Side-chain changes in a minibinder against Rhizobiaceae dihydrofolate reductase

The starting design is a 67-residue, three-helix minibinder modelled on its target, dihydrofolate reductase from Rhizobiaceae. Helix 3 supplies most of the interface, helix 1 runs along a target helix and the loop after it, and helix 2 makes only limited contact.

Target sequence: MKPIVLIAAMDAGRAIGRGNDIPWHIPGEQKAFRELTMGNALIMGRMTFLSLPRPLQGRYCIVLSRSFASQTSEVRSAASVSEALSLASELPGSEIIIGGGQEIYELFLPLARRIHLTVLDAMFGGDRFFPFVPEDEFSICTEERVEGAIPYTRRIYERSSGFPSSL

Starting design: MTDEERVLELLEEFRRLYQKAEAGDEEAKKKLKDAYEKAKNALKKSKFPYDELFFFFMFYRGFLEAQ

In silico complex, binder last:
């Protein structure tokens, strides 16, 4: 089974969005996202997919939704976690990337091998959150502080030995 | 037209202009900010839970950084 990897950014209070806005900006975030996801299947929610301004070249999008249907070369749909993982297993790439939002992160966190989490030093608040990372199941492998107008920390969690994913 | 249909229509217009602007179309670049703001405003007015719209924001900010 390919490892399942979550990628997210959140404020100091775990907010990943605020209603109809994401009020922060991380310089170079598009390039970093591309580098982390290139060549892999990418599972996301319907509205996350619909917010794309163009196809994600070199990534294989899977939309997890019961209200969305597409089976094109650029995007496939799945009605369940099991179906999404089955589709992802047939696609190129060494990993399965989870792109959010809140509901998608909640579904896949129990299955995750690794989490790439950017944590902003500021609290903007919001009504959508990244789920708490179970500290008895994950260890922080790397942590990098980046200074700037809004400082942030890039953190990588890996699932600890002896605590296999729920798959 | 429903609020969802309006949002999707404006996102589609933004998508079209974004692709042209990213490819170097100068007329599309001139229109892109207005299209972005219209879509953003429609999202603010809608009752959709749009917490998953990070690509809309990320790509526009990335486009600005590249200019």
């Amino acid at each position: 089974m390919k490892p399942i990897v979550l990628i997210a950014a959140m404020d100091a209070g775990r907010a990943i969005g605020r209603g109809n806005d994401i009020p922060w900006h991380i310089p170079g975030e598009q390039k970093a996202f591309r580098e982390l996801t290139m060549g892999n299947a990418l599972i996301m929610g319907r509205m996350t997919f619909l917010s794309l301004p163009r196809p994600l070249q070199g990534r294989y999008c899977i939309v997890l939704s019961r209200s969305f249907a597409s089976q094109t070369s650029e995007v496939r749909s799945a009605a369940s976690v099991s179906e999404a993982l089955s589709l992802a297993s047939e696609l190129p790439g060494s990993e399965i990337i989870i792109g959010g939002g809140q509901e998608i992160y909640e579904l896949f966190l129990p299955l995750a091998r690794r989490i790439h989490l950017t944590v902003l030093d500021a609290m903007f608040g919001g009504d959508r959150f990244f789920p708490f990372v179970p500290e008895d199941e994950f260890s922080i492998c790397t942590e990098e502080r980046v200074e700037g107008a809004i400082p942030y920390t890039r953190r990588i969690y890996e699932r600890s030995s002896g605590f296999p994913s729920s798959l | 037209m429903t609020d969802e249909e309006r949002v999707l229509e404006l996102l589609e217009e933004f998508r079209r202009l974004y692709q042209k602007a990213e490819a170097g179309d100068e007329e599309a670049k001139k229109k892109l900010k207005d299209a972005y703001e219209k879509a953003k405003n429609a999202l603010k007015k809608s009752k959709f839970p749009y917490d998953e719209l990070f690509f809309f924001f990320m790509f526009y900010r990335g486009f600005l950084e590249a200019q």

All structures and shifts in binding described here are computed, not measured. Each candidate modifies the baseline, meaning the best binder so far.

The first candidate combines Leu8Arg, Tyr18Gly and Glu65Gln. Leu8 grazes target Arg46 and Leu50, Tyr18 rests on target Pro53 and Arg54, and Glu65 contacts target His25, Pro27 and Gly28. Given these changes, the binder is predicted to bind far worse. It cannot be placed reliably on the target, and no single change can be blamed.

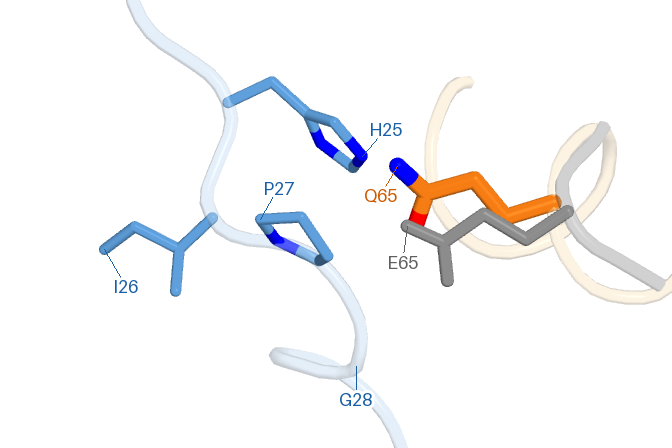
Glu65Gln overlaid on the baseline pose near target His25, Pro27 and Gly28, with the old side chain gray, the new one orange and target residues blue. Only one of the repeated predictions is pictured each time, with dashes for its possible hydrogen bonds; only those that persist from model to model count as bonds in the text.

Lys45Val alters a helix 2 residue with no lasting target contact. For this variant, we expect weaker binding than the baseline's. Valine makes no lasting contact either, but the binder shifts and its Arg61 loses a salt bridge to target Glu29. The local contacts do not explain the shift.

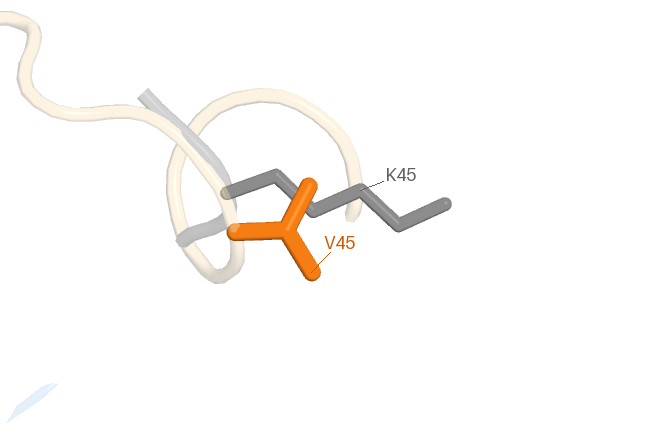
Lys45Val, with the old binder overlaid on the new pose and no target residue close enough to draw.

Phe55Trp enlarges a helix 3 ring that sits among target Phe33, Met44, Thr48, Ser51, Leu52 and Leu56. In the calculations, the change appears to compromise binding. Tryptophan retains only target Phe33, Thr48 and Leu52, and binder Phe56 loses its backbone hydrogen bond to target Ser51. The larger ring probably disturbs the seating of the helix.

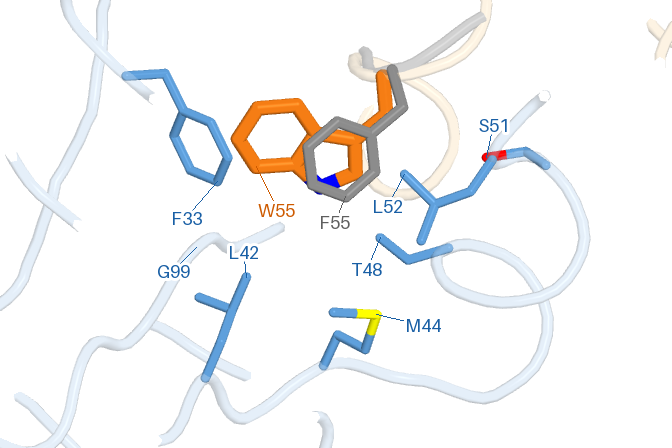
Phe55Trp among target Phe33, Met44, Thr48, Ser51 and Leu52.

Glu65Val replaces the glutamate that lies against target His25 and Pro27 and hydrogen-bonds to the backbone of target Gly28. The prediction flags it as probably far looser than the baseline. No dependable pose emerges, but valine's side chain cannot form that bond, which may secure the end of helix 3.

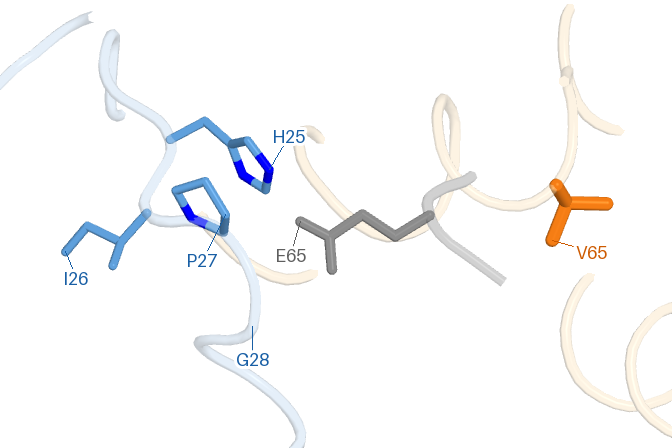
Glu65Val overlaid on the baseline pose near target His25, Pro27 and Gly28.

Phe54Lys puts a flexible, charged side chain where a helix 3 ring meets target Thr48 and Gly99. With this change, the binder is expected to bind better. Lysine hydrogen-bonds to target Tyr105 and the backbone of target Gly99, suggesting that this site rewards a donor able to reach its polar groups. This candidate becomes the baseline.

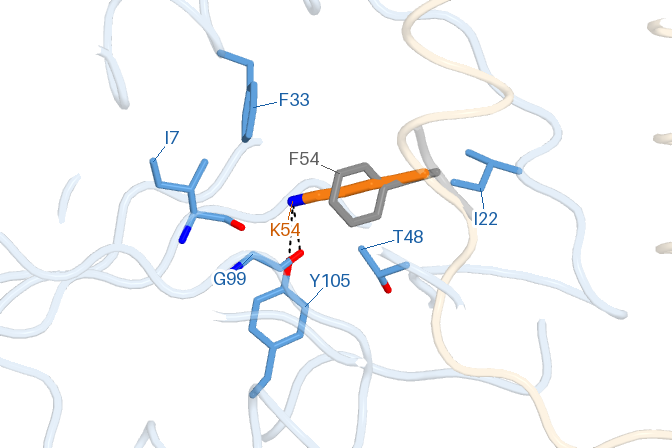
Phe54Lys with target Thr48, Gly99 and Tyr105.

Arg15Lys shortens a helix 1 residue that touches target Pro53 and hydrogen-bonds to the backbone of target Leu52. We expect binding to be far weaker than the baseline's. The pose is unresolved, so the cause is uncertain, but positive charge alone seems insufficient in this background.

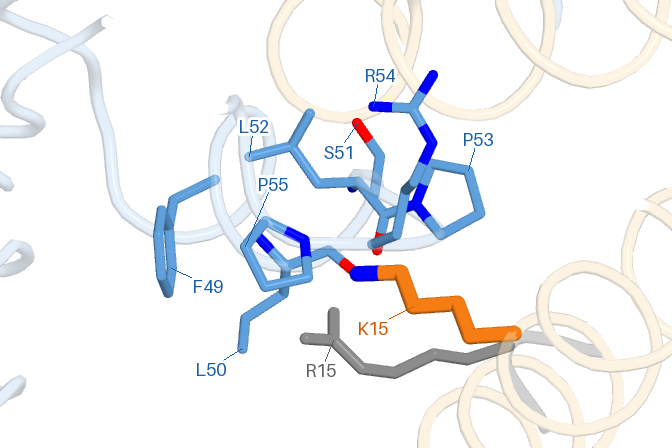
Arg15Lys overlaid on the baseline pose near target Leu50, Leu52 and Pro53.

Phe55Trp is next tried alongside Lys54, where Phe55 contacts target Phe33, Met44, Thr48, Ser51 and Leu52. As modelled, it again appears to weaken binding, and is not kept. Tryptophan reaches target Leu42 and Gly99 but gives up both packing and a backbone hydrogen bond with target Ser51. Fit seems to matter more than bulk.

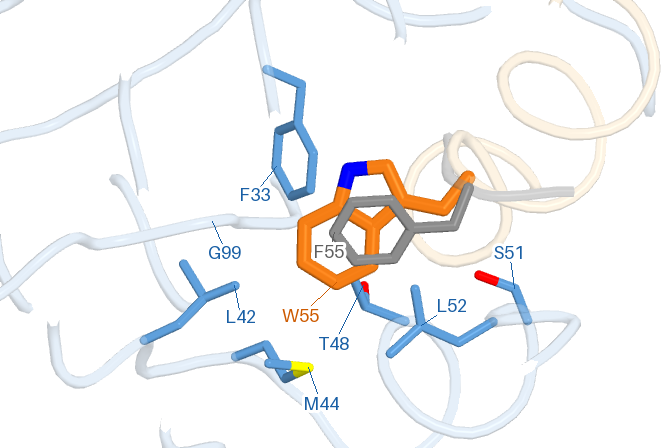
Phe55Trp among target Phe33, Leu42, Met44, Ser51 and Gly99.

Phe59Asn removes a helix 3 ring lying against target Gln30, Leu52, Pro53, Arg54 and Leu56. It is flagged as far looser in predicted binding, with no reliable placement. A small polar amide is presumably a poor cover for this largely nonpolar patch.

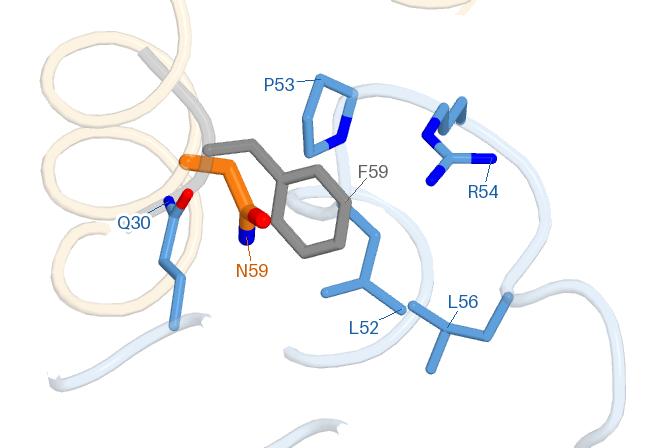
Phe59Asn with target Gln30, Leu52, Pro53, Arg54 and Leu56.

Arg15Phe puts a ring in place of the arginine that contacts target Leu52 and Pro53. Given this change, the binder is predicted to bind far worse. No trustworthy pose results, though phenylalanine's inability to donate a side-chain hydrogen bond to the target backbone may contribute.

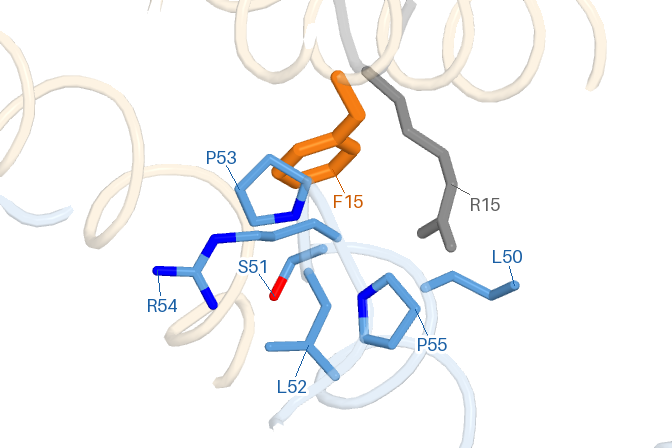
Arg15Phe overlaid on the baseline pose near target Leu50, Leu52 and Pro53.

Phe14Ile, Gln19Asp and Lys54Val come together. Phe14 touches target Pro53, Gln19 contacts target Pro53 and Arg54, and Lys54 bonds to target Gly99 and Tyr105. We expect much weaker binding than the baseline's. Ile14 has no lasting contact, Asp19 forms a salt bridge with target Arg54, and Val54 only brushes its surroundings. Losing the lysine's hydrogen bonds plausibly hurts, but the effects are not separated here.

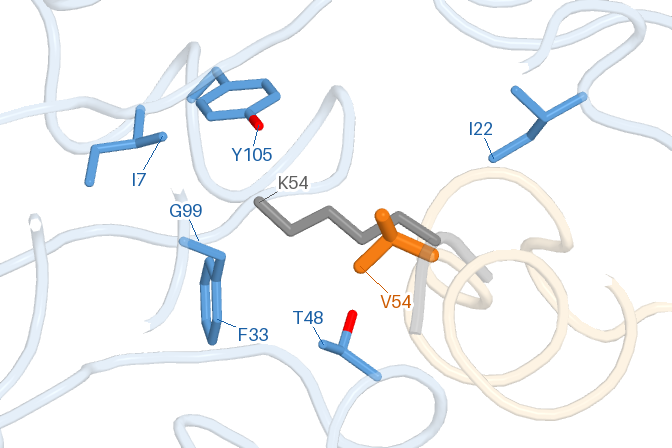
Lys54Val with target Ile22, Thr48, Gly99 and Tyr105.

Phe48Ile changes the loop before helix 3, where the baseline's ring only skims target Asn20. In the calculations, it appears to boost binding greatly. Isoleucine settles against target Met47, while binder Leu8 gains contact with target Met47 and Leu50, and binder Tyr50 with target Ile22. The smaller, branched side chain probably lets these nonpolar surfaces close together. Ile48 joins Lys54 in the baseline.

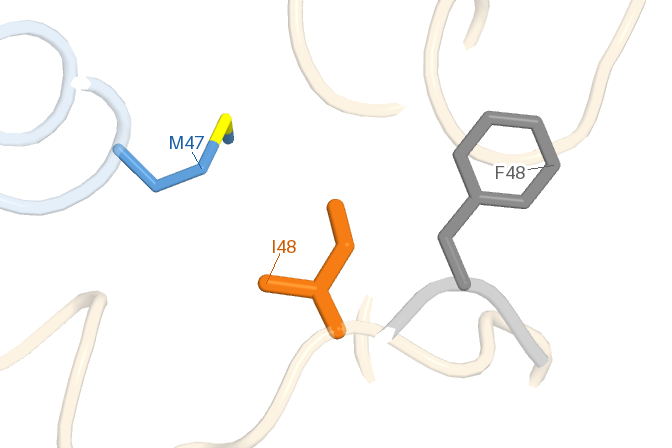
Phe48Ile beside target Met47, with the old binder overlaid on the new pose.

Gln19Asp, now alone, replaces a residue that leans on target Arg54 and hydrogen-bonds to the backbone of target Pro53. The prediction flags it as probably much looser than the baseline. Aspartate pairs with target Arg54 but loses the backbone bond, and binder Phe55 loses packing against target Ser51. The salt bridge apparently cannot replace glutamine's reach and donor group.

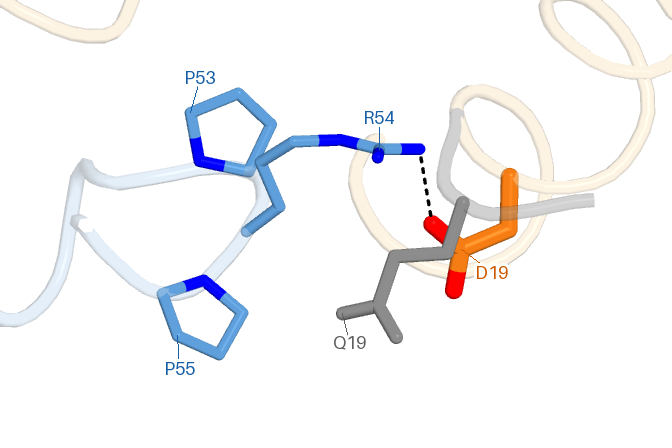
Gln19Asp with target Pro53, Arg54 and Pro55.

Another candidate carries Arg15Leu, Phe55Leu and Gly62Asn. Arg15 bonds to the backbone of target Leu50 and Leu52, Phe55 occupies the pocket by target Phe33, and Gly62 lightly contacts target Gln30. With these changes, the binder is expected to bind far worse. Its placement is uncertain; lost hydrogen bonds, reduced pocket filling or added bulk could each contribute.

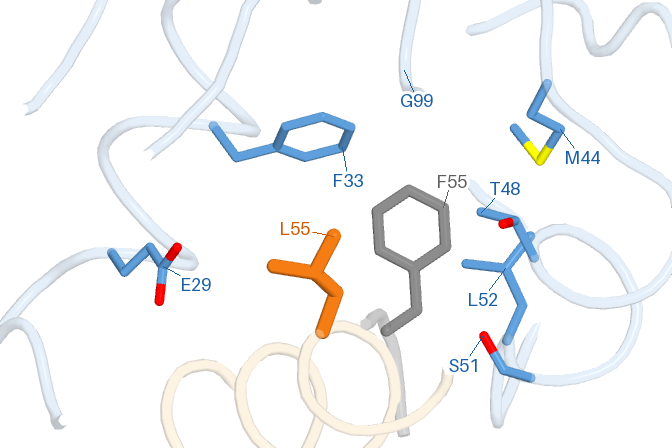
Phe55Leu overlaid on the baseline pose among target Phe33, Met44, Thr48 and Leu52.

Tyr18Ile exchanges the helix 1 ring resting on target Pro53 and Arg54. For this variant, we expect far weaker binding. Isoleucine scarcely reaches target Pro53, and binder Phe14 and Glu22 lose packing on the same loop. The broad ring probably helps seat this stretch of helix.

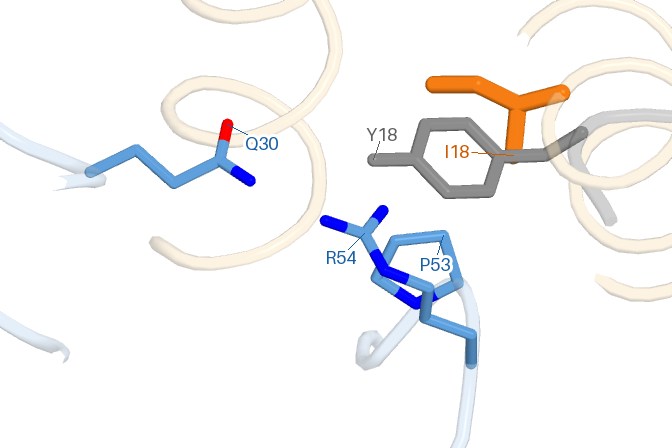
Tyr18Ile with target Gln30, Pro53 and Arg54.

Asp51His replaces a helix 3 acid that forms a salt bridge with target Arg128, touches target Ile16 and bonds to the backbone of target Gln102. As modelled, it appears to compromise binding. Histidine keeps the backbone bond and adds packing on target Gly101 and Gln102, but neither it nor binder Glu52 now forms a salt bridge with target Arg128. The lost charge pairing likely outweighs the added packing.

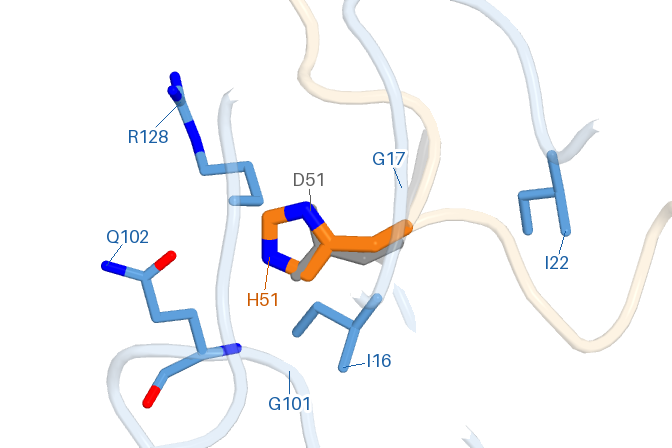
Asp51His with target Ile16, Gly101, Gln102 and Arg128.

Glu4Val removes the helix 1 acid paired with target Arg46. It is flagged as far looser in predicted binding, and no pose is well supported. The salt bridge may help hold the start of the helix against the target.

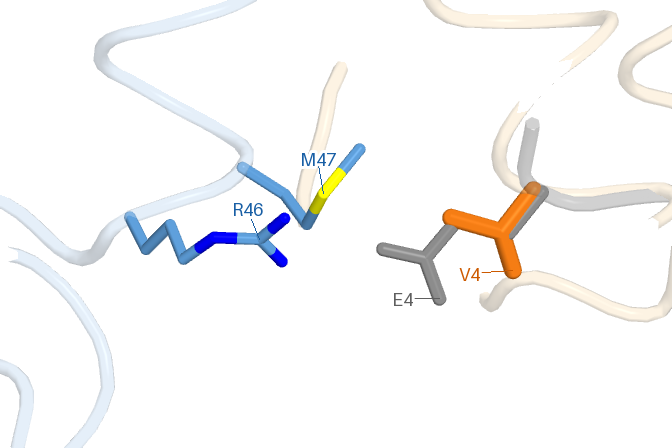
Glu4Val overlaid on the baseline pose near target Arg46 and Met47.

Arg15Lys, Tyr50Ala and Phe56Met are made together. Arg15 contacts target Leu50, Leu52 and Pro53, Tyr50 lies along target Asn20, Asp21 and Ile22, and Phe56 shares a backbone hydrogen bond with target Ser51. Given these changes, the binder is predicted to bind better, and all three are carried forward. Lys15 still bonds to the backbone of target Leu50, Met56 preserves the bond to target Ser51, and the Ala50 backbone gains one to that of target Gly19. Binder Lys40 also pairs with target Asp21. Alanine may allow a closer approach to this loop, but no change can be credited alone, and the contacts do not explain why Lys15 is tolerated here.

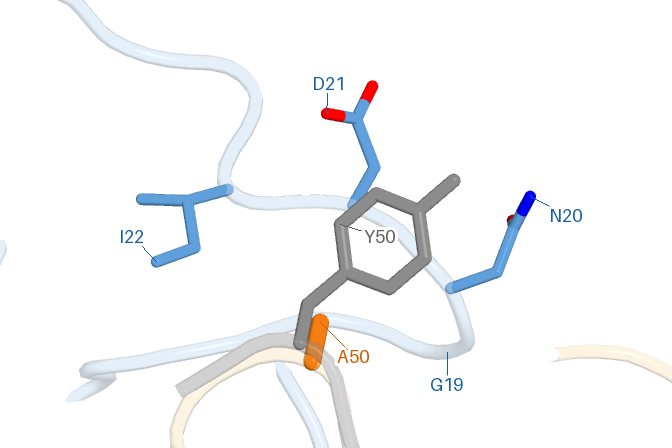
Tyr50Ala with target Gly19, Asn20, Asp21 and Ile22.

Phe55Ser puts a small polar side chain in place of the ring among target Phe33, Met44, Thr48, Ser51 and Leu52. We expect binding to be far weaker than the baseline's. The variant has no reliable pose, and serine presumably leaves the largely hydrophobic pocket unfilled.

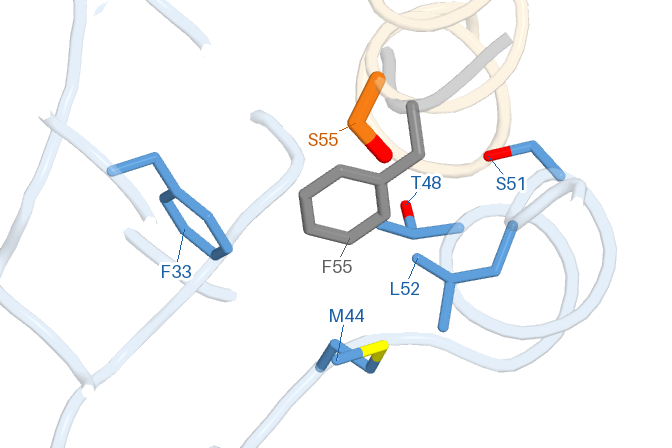
Phe55Ser overlaid on the baseline pose among target Phe33, Met44, Thr48, Ser51 and Leu52.

The best design overall carries Arg15Lys, Phe48Ile, Tyr50Ala, Phe54Lys and Phe56Met. It is predicted to bind far better than the start, with a confidently modelled interface.

Final design: MTDEERVLELLEEFKRLYQKAEAGDEEAKKKLKDAYEKAKNALKKSKIPADELKFMFMFYRGFLEAQ

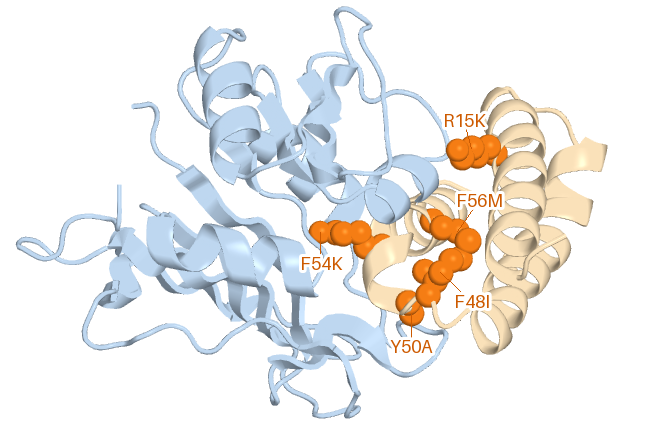
The final complex, with the target pale blue, the binder pale orange and side chains that differ from the start as orange spheres.

Against this target, the predictions favor phenylalanine at binder positions 55 and 59, covering the nonpolar surface around target Phe33, Leu52 and Leu56, and a compact hydrophobic residue at 48 against target Met47. Elsewhere on helix 3 they favor polar groups: lysine at 54 for target Gly99 and Tyr105, aspartate at 51 for target Arg128, and glutamate at 65 for target Gly28. On helix 1 they favor an acid at 4 opposite target Arg46, tyrosine at 18 over target Pro53, and long donors to the target backbone at 15 and 19. Glutamine suits 19 and arginine suits 15, where lysine fares well only in the design that also has Ile48, Ala50 and Met56.

The predictions disfavor enlarging or removing the ring at 55, stripping the rings at 18 and 59, neutralizing the acids at 4, 51 and 65, and trading the backbone bond at 19 for a salt bridge. They also disfavor valine at 45, even though that position makes no lasting contact with the target.